The target is a GSKIP domain-containing protein from Serendipita.

Target sequence: MAAASTENFYKAELNRTMRENAFGLKSWTMIPASSTADELHSAVVRVELLEGMTVYIRLTYVGYEIIADPSTQESQSPQMEISESLDELLRALSPAFNQAYTEKLMTRLNRVLVH

Starting minibinder sequence: DRREEERLKEQIKIEILEMRAEKEARRRFRAAERASLGLPPRPPRLTADEVDRIIEEAVDEVLDGPESRDPAELRASAIQAAPAILARLDARRR

Folding the sequences together gives this model.
Amino acid sequence: MAAASTENFYKAELNRTMRENAFGLKSWTMIPASSTADELHSAVVRVELLEGMTVYIRLTYVGYEIIADPSTQESQSPQMEISESLDELLRALSPAFNQAYTEKLMTRLNRVLVH
Amino acid sequence: DRREEERLKEQIKIEILEMRAEKEARRRFRAAERASLGLPPRPPRLTADEVDRIIEEAVDEVLDGPESRDPAELRASAIQAAPAILARLDARRR
């Protein structure tokens, strides 16, 4: 089946961005679209941080934000700021991710800057 | 050697700009969705000249601060500072 162009733009983008940032995470899983009206204009991922904490991240046209577990039916409003990039959000949230990010950056710069 | 230090500064600036360009490309995808919904465009966060200036100042601060002029130590300091430099770019608006 090759109908990828009919898929949710945010689902594809979030999946790609999660693959790029997986180096600093324990695991991640895309959450299937719910029956709510926002399924075409957002995407949600469940992320297990290296610290052992599980968070849910939603991508919309405004950016990335931490949300409550969509399966609990509880109405919780996360108070965290919306981030323009996933690595910005993860670096603020997870010291272990920030450390892994720094190590990845050092490797990239060492590869480029070696004489 | 001052020429070697300047080349290091330029190499670091280029790499940081490449990483920022990757982030900007992802923002363009979201901007396209915003336009398709009929929403007004967001103003650009920074011009290219503002980005260059912020990176140059941040790199100069890191590389001009250490007492040692050992290129390896200067490079390590700049690499350790790169996440903060990127965060400054992400936070700046105007």

All structures and binding outcomes here are computed predictions, and none has been measured in an assay.

The first variant carries L37Y, in helix 1 of the binder. The starting design, which serves as the parent, has no reliable placement on the target, so Leu37 has no assignable partners. Benchmarked against the parent, the variant ranks about equally for predicted binding. The aromatic ring does not settle the placement, and the parent stays.

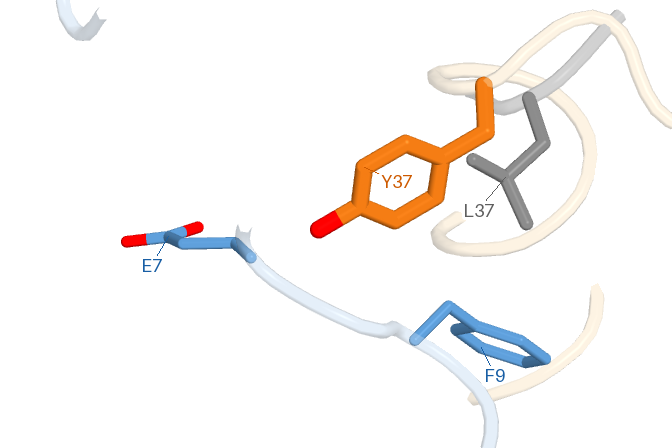
L37Y near target Glu7 and Phe9, with the old binder laid onto the new pose, the old side chain gray, the new one orange and target residues blue. Dashes in these pictures mark polar contacts in a single prediction; the text goes by what most predictions agree on, which may be fewer bonds.

E33Q removes a negative charge from helix 1, where the contacts of Glu33 are likewise unknown. With the amide in place, predicted affinity roughly holds. The complex remains uncertain, and the mutation is dropped.

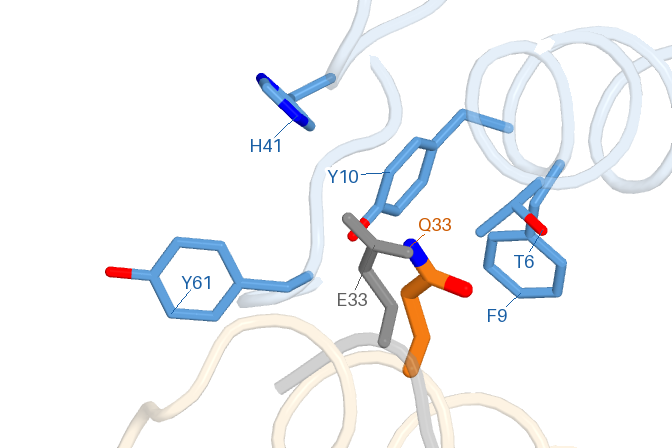
E33Q with target Phe9, Tyr10 and Tyr61.

I79Y replaces Ile79, a branched hydrophobic residue in helix 3 with no established partners. The modelled interface is likely worse than the parent's. Tyrosine may be too bulky here, though there is no dependable pose to check this against.

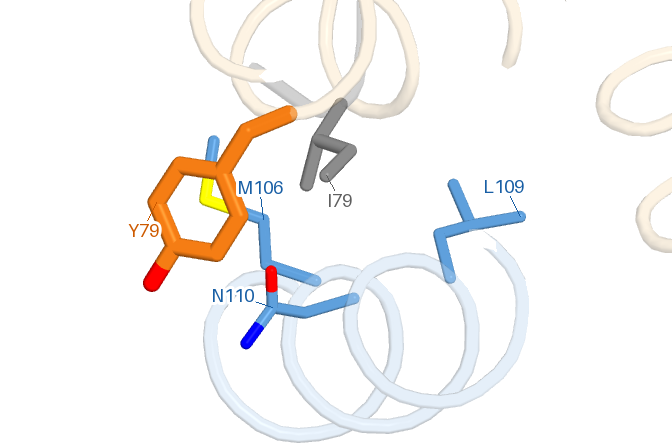
I79Y with target Met106, Leu109 and Asn110.

E18Q neutralizes Glu18 in helix 1, whose contacts are also undefined. The model estimates essentially no change in binding. The binder still has no settled position, and the parent is kept.

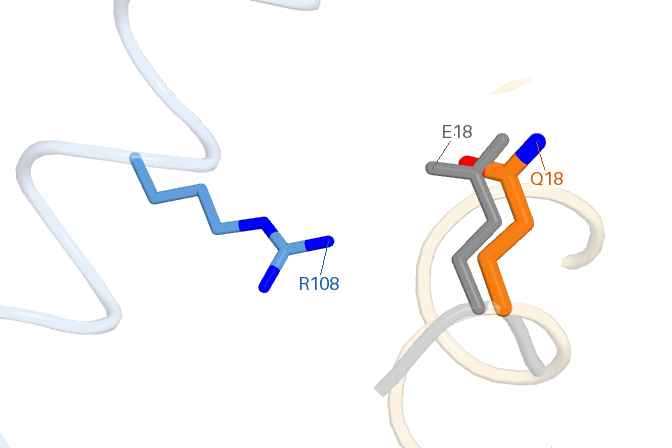
E18Q with target Arg108.

R34K exchanges one positive side chain for another in helix 1, again without known contacts. Upon this mutation, the complex is predicted to form less readily. Lysine lacks arginine's flat guanidinium group, but the uncertain structure cannot show whether that is the cause.

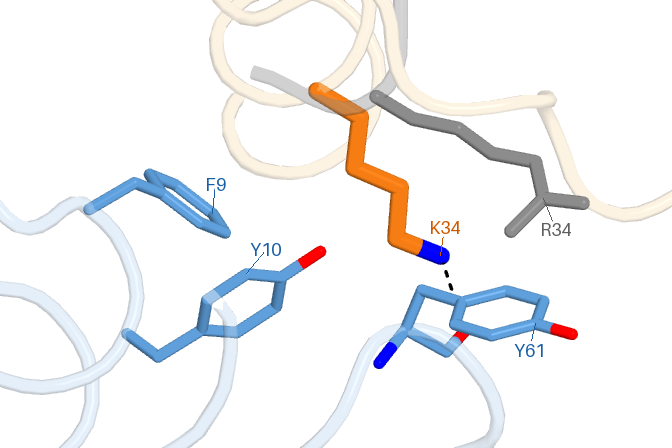
R34K near target Phe9, Tyr10 and Tyr61, with the old binder laid onto the new pose.

L39T puts a small polar residue in the loop after helix 1, where Leu39 has no assignable partner. In the prediction, it seems to hurt binding. The placement stays unresolved, so no contact explains the loss.

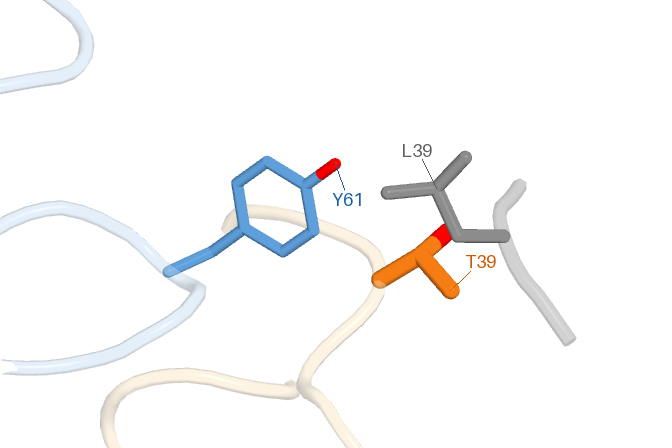
L39T with target Tyr61.

L39V shortens the same leucine while keeping it nonpolar. Against the parent, this variant ranks about level for predicted binding and is not kept. It too lacks a reliable pose. Valine and threonine are similar in shape, so their different outcomes suggest that the hydroxyl is unwelcome here.

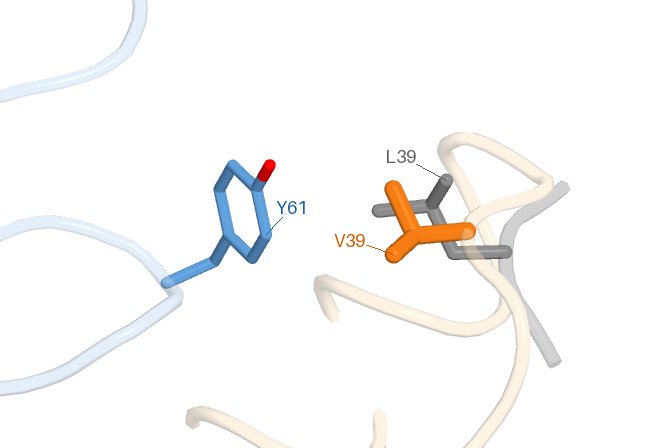
L39V with target Tyr61.

L8I+E33D changes two helix 1 residues, neither with defined contacts. When both go into the binder, predicted affinity rises, and the variant becomes the parent. The binder now has a definite placement, with Ile8 grazing target Leu113 and Asp33 resting against target Phe9. These modest contacts do not clearly explain the gain, and neither mutation can be credited alone.

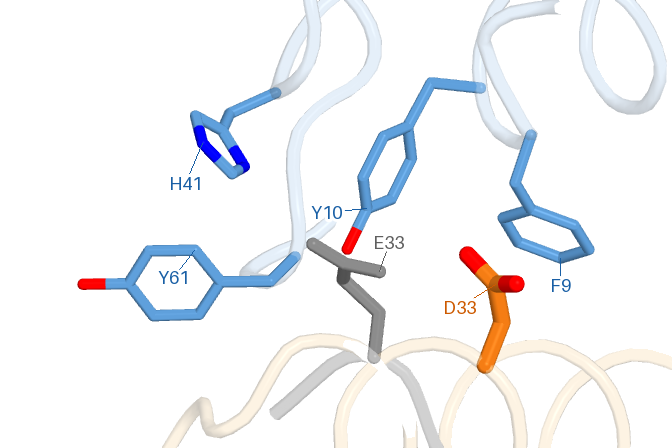
E33D with target Phe9, Tyr10 and Tyr61.

E15V replaces Glu15 in helix 1, which forms a salt bridge with target Arg108 and lies against target Leu109 and Val112. The modelled interface is likely far better than the parent's, and the mutation is carried forward. Val15 packs against all three residues, while binder Ile8, Ile12 and Ile16 gain packing on target Leu113, Leu109 and Leu105, respectively. This face of the target helix is mostly hydrophobic. Removing a carboxylate from it probably lets the helices fit more closely, which outweighs the lost salt bridge.

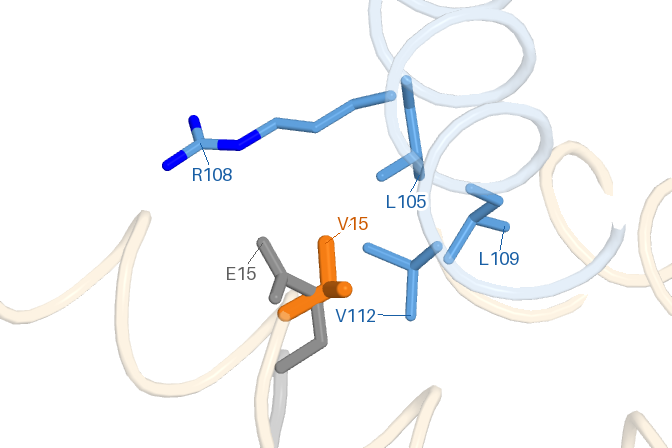
E15V with target Leu105, Arg108, Leu109 and Val112.

R45N alters the binder loop, where Arg45 forms a salt bridge with target Glu88. The model estimates that binding is greatly diminished. Asn45 holds no lasting contact, and binder Glu22, Phe29 and Asp33 lose their contacts with target Arg108, Tyr10 and Tyr61, respectively. A short neutral side chain probably cannot anchor the loop to this acidic patch.

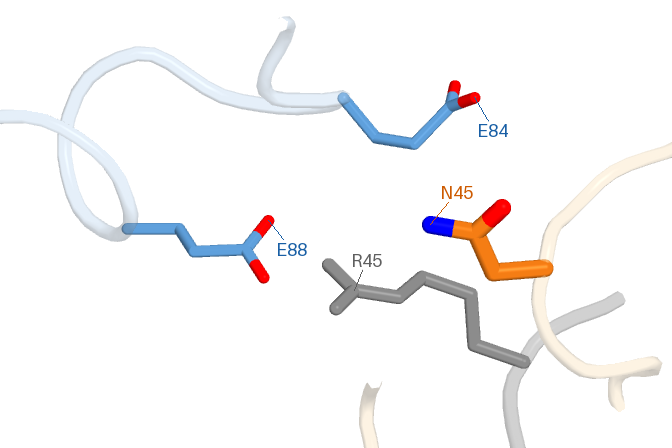
R45N with target Glu84 and Glu88.

R42Q+R93A removes two arginines. In the loop, Arg42 hydrogen-bonds to the backbone of target Val62 and both packs and pairs its charge with target Glu84. In helix 3, Arg93 lies against target Glu88 and hydrogen-bonds to its backbone. Upon these mutations, the complex is predicted to form far less readily. Gln42 only brushes target Tyr61, Ala93 makes no stable contact, and binder Ile12 and Ile16 lose their packing. Less positive charge beside the target's glutamates is a plausible cause, though the two effects cannot be separated.

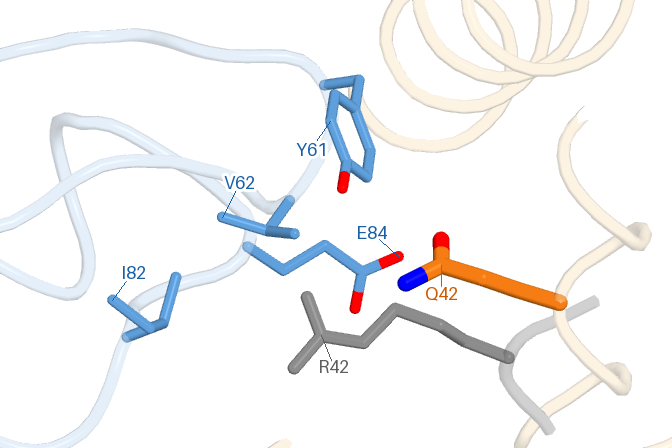
R42Q with target Tyr61, Val62 and Glu84.

M19Y+R93V changes Met19 in helix 1, which nestles against target Tyr101, Leu105 and Arg108, together with Arg93, the partner of target Glu88. The pair seems to hurt predicted binding severely, and the binder loses its defined placement. A rigid ring may not fit where flexible methionine does, but the loss of Arg93, shared with the previous variant, could also be responsible.

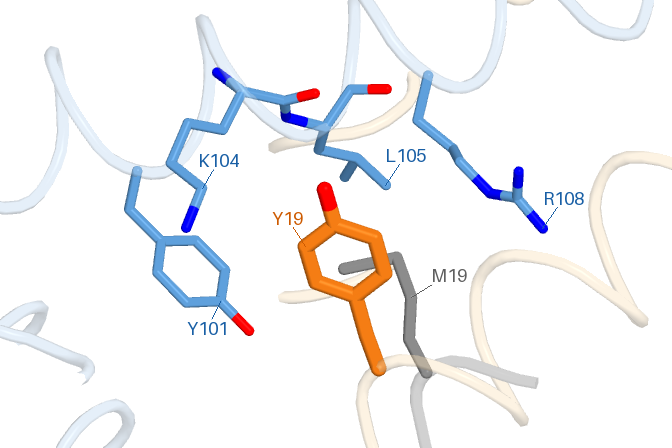
M19Y with target Tyr101, Leu105 and Arg108.

R34K+L39F changes two residues that both lean on target Tyr61, one from helix 1 and one from the loop. Benchmarked against the parent, the variant ranks far lower for predicted binding, and no trustworthy pose remains. R34K is also unfavorable alone in the starting design, so it may contribute here. Phe39 might crowd the tyrosine, but it is not tested separately.

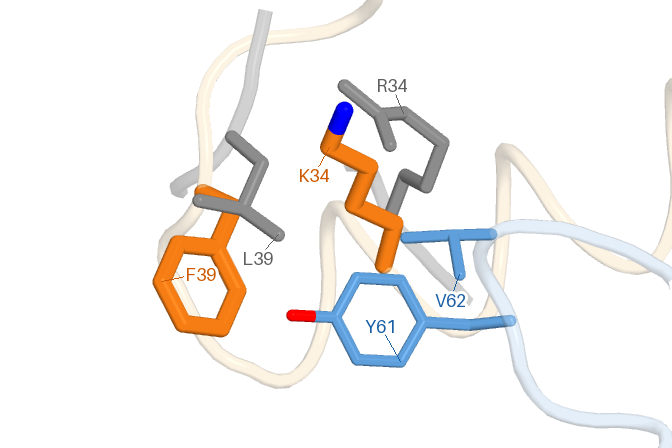
R34K+L39F with target Tyr61 and Val62.

R30M+D33S alters neighboring turns of helix 1. Arg30 packs against target Tyr10 and Tyr61 and hydrogen-bonds to the backbone of target Glu84, while Asp33 hydrogen-bonds to Tyr10 and touches Tyr61. With both mutations in, predicted affinity falls sharply. Ser33 keeps the bond to Tyr10 and packs against it, but Met30 retains only Tyr61, and binder Arg34 and Arg42 lose packing. Methionine cannot donate arginine's hydrogen bond, which may explain part of the drop, although serine could share the blame.

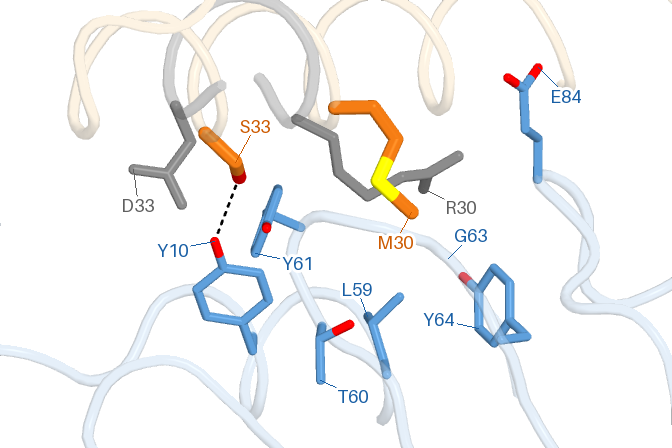
R30M+D33S with target Tyr10, Tyr61 and Glu84.

K23R enlarges Lys23 in helix 1, which forms a salt bridge with target Asp87. The modelled interface is likely worse than the parent's. Arg23 keeps that bridge, adds another to target Glu88, and packs against target Ser85 and Glu88. However, binder Glu22, Phe29 and Asp33 each lose a contact, and binder Arg26 approaches the like charge of target Arg16. The larger group may shift helix 1 at a cost greater than the local gain.

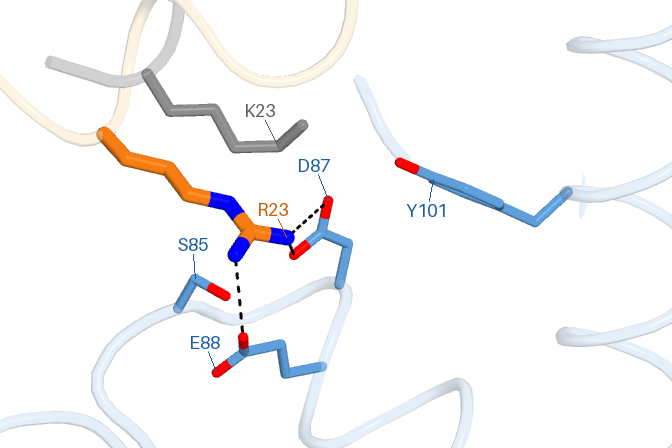
K23R with target Ser85, Asp87 and Glu88.

E18R reverses the charge of Glu18, which in this parent forms a salt bridge with target Arg108. The model estimates much weaker binding and no longer places the binder reliably. Repulsion between the two arginines is a likely reason, and it fits the lack of effect of neutral glutamine in the starting design.

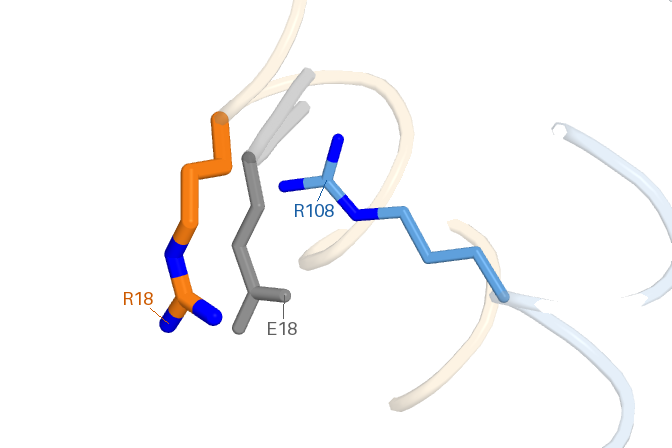
E18R with target Arg108.

E22V+A25Q+I79V combines three mutations. In helix 1, Glu22 pairs with target Arg108 and Ala25 has no regular partner. In helix 3, Ile79 packs against target Met106, Leu109, Asn110 and Leu113. Upon these changes, the complex is predicted to form more readily, and the variant becomes the parent. Val22 and Gln25 make no persistent contacts, and Val79 keeps all of isoleucine's partners except Leu113. Binder Arg30 gains packing on target Gly63, and Asp33 on target Tyr10. A smaller residue at 79 may seat helix 3 better, consistent with the I79Y result, but the contacts do not single out any mutation.

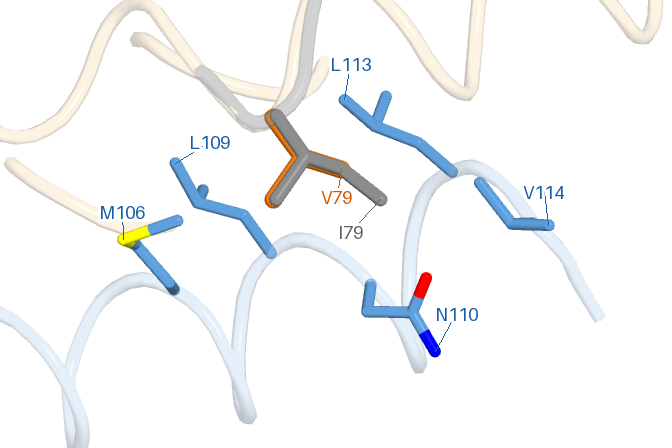
I79V with target Met106, Leu109, Asn110 and Leu113.

K23N shortens and neutralizes Lys23, which now lies against target Ser85 as well as pairing with target Asp87. It seems to help predicted binding and is carried forward. Asn23 keeps the Ser85 contact and hydrogen-bonds to Asp87, while binder Arg45 gains a backbone hydrogen bond to target Glu84. The gain comes despite lost salt bridges from binder Glu18 to target Arg108 and from binder Arg30 to target Glu84. Taken with K23R, this suggests that compact size matters more than positive charge here.

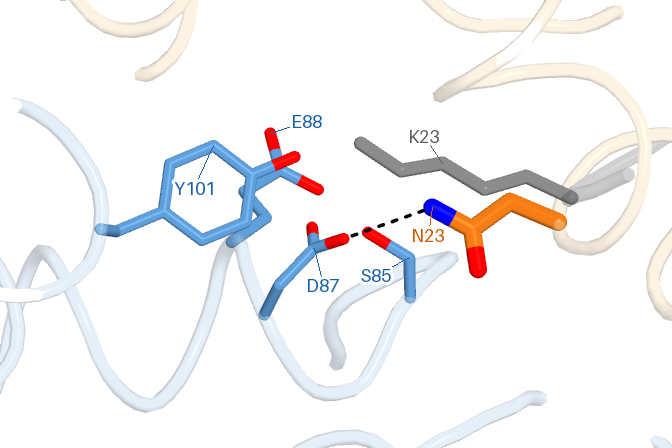
K23N with target Ser85, Asp87 and Glu88.

I12V trims a carbon from Ile12 in helix 1, which packs against target Leu109 and Leu113. Against the parent, the variant ranks about equally for predicted binding and is not kept. Val12 retains both partners. Binder Val15 gains packing on target Arg108 as Ile8 loses it on target Leu113, and these changes may cancel.

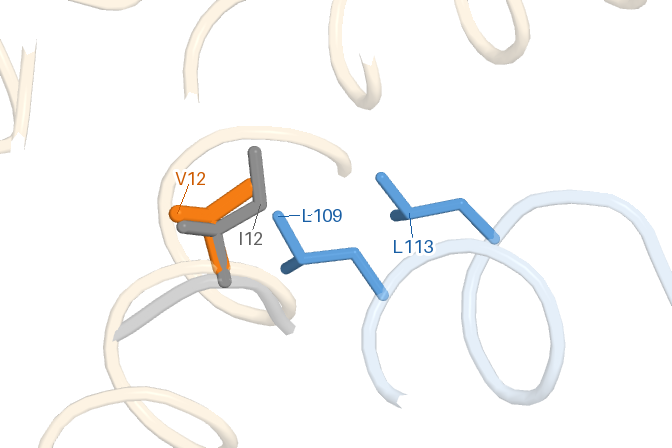
I12V with target Leu109 and Leu113.

The best design overall carries L8I+E15V+E22V+K23N+A25Q+E33D+I79V. It is predicted to bind far better than the starting design, and its interface is modelled with confidence.

Final sequence: DRREEERIKEQIKIVILEMRAVNEQRRRFRAADRASLGLPPRPPRLTADEVDRIIEEAVDEVLDGPESRDPAELRASAVQAAPAILARLDARRR

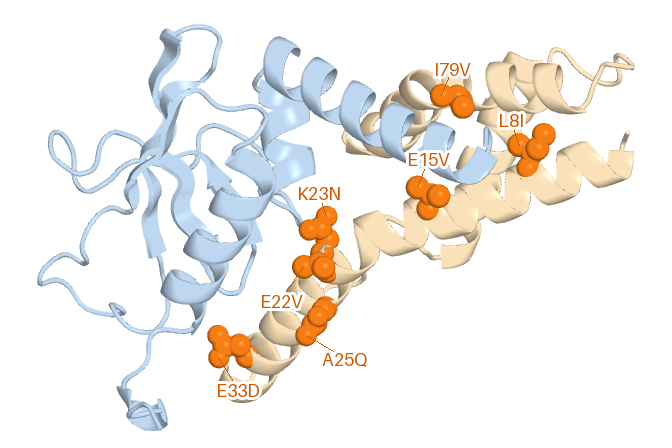
The whole final complex, with the target pale blue, the binder pale orange and side chains that differ from the start as orange spheres.

The predictions favor a binder that covers the target's hydrophobic helical face, from Tyr101 to Leu113, with aliphatic side chains. Binder Ile8, Ile12, Val15, Ile16 and Met19 do this from helix 1, and Val79, Ala82, Pro83 and Leu86 from helix 3. The clearest single gain comes from valine in place of glutamate at 15, and position 12 accepts isoleucine or valine. Tyrosine at 79 is disfavored, as is tyrosine at 19 when paired with R93V.

At the target's acidic stretch of Glu84, Asp87 and Glu88, the predictions favor a compact hydrogen-bonding residue at binder position 23 and a long positive one at 45. Arginines at 30, 42 and 93 are also worth keeping, though that evidence comes only from paired mutations. Around target Phe9, Tyr10 and Tyr61, the favored binder packs with Phe29, Arg30, Arg34, Leu37 and Leu39, and hydrogen-bonds to Tyr10 through Asp33.

The predictions argue against arginine at binder positions 18 and 23, lysine at 34 and threonine at 39. They do not reward salt bridges for their own sake, since those from positions 15, 18, 22 and 23 all disappear in variants with better predicted binding.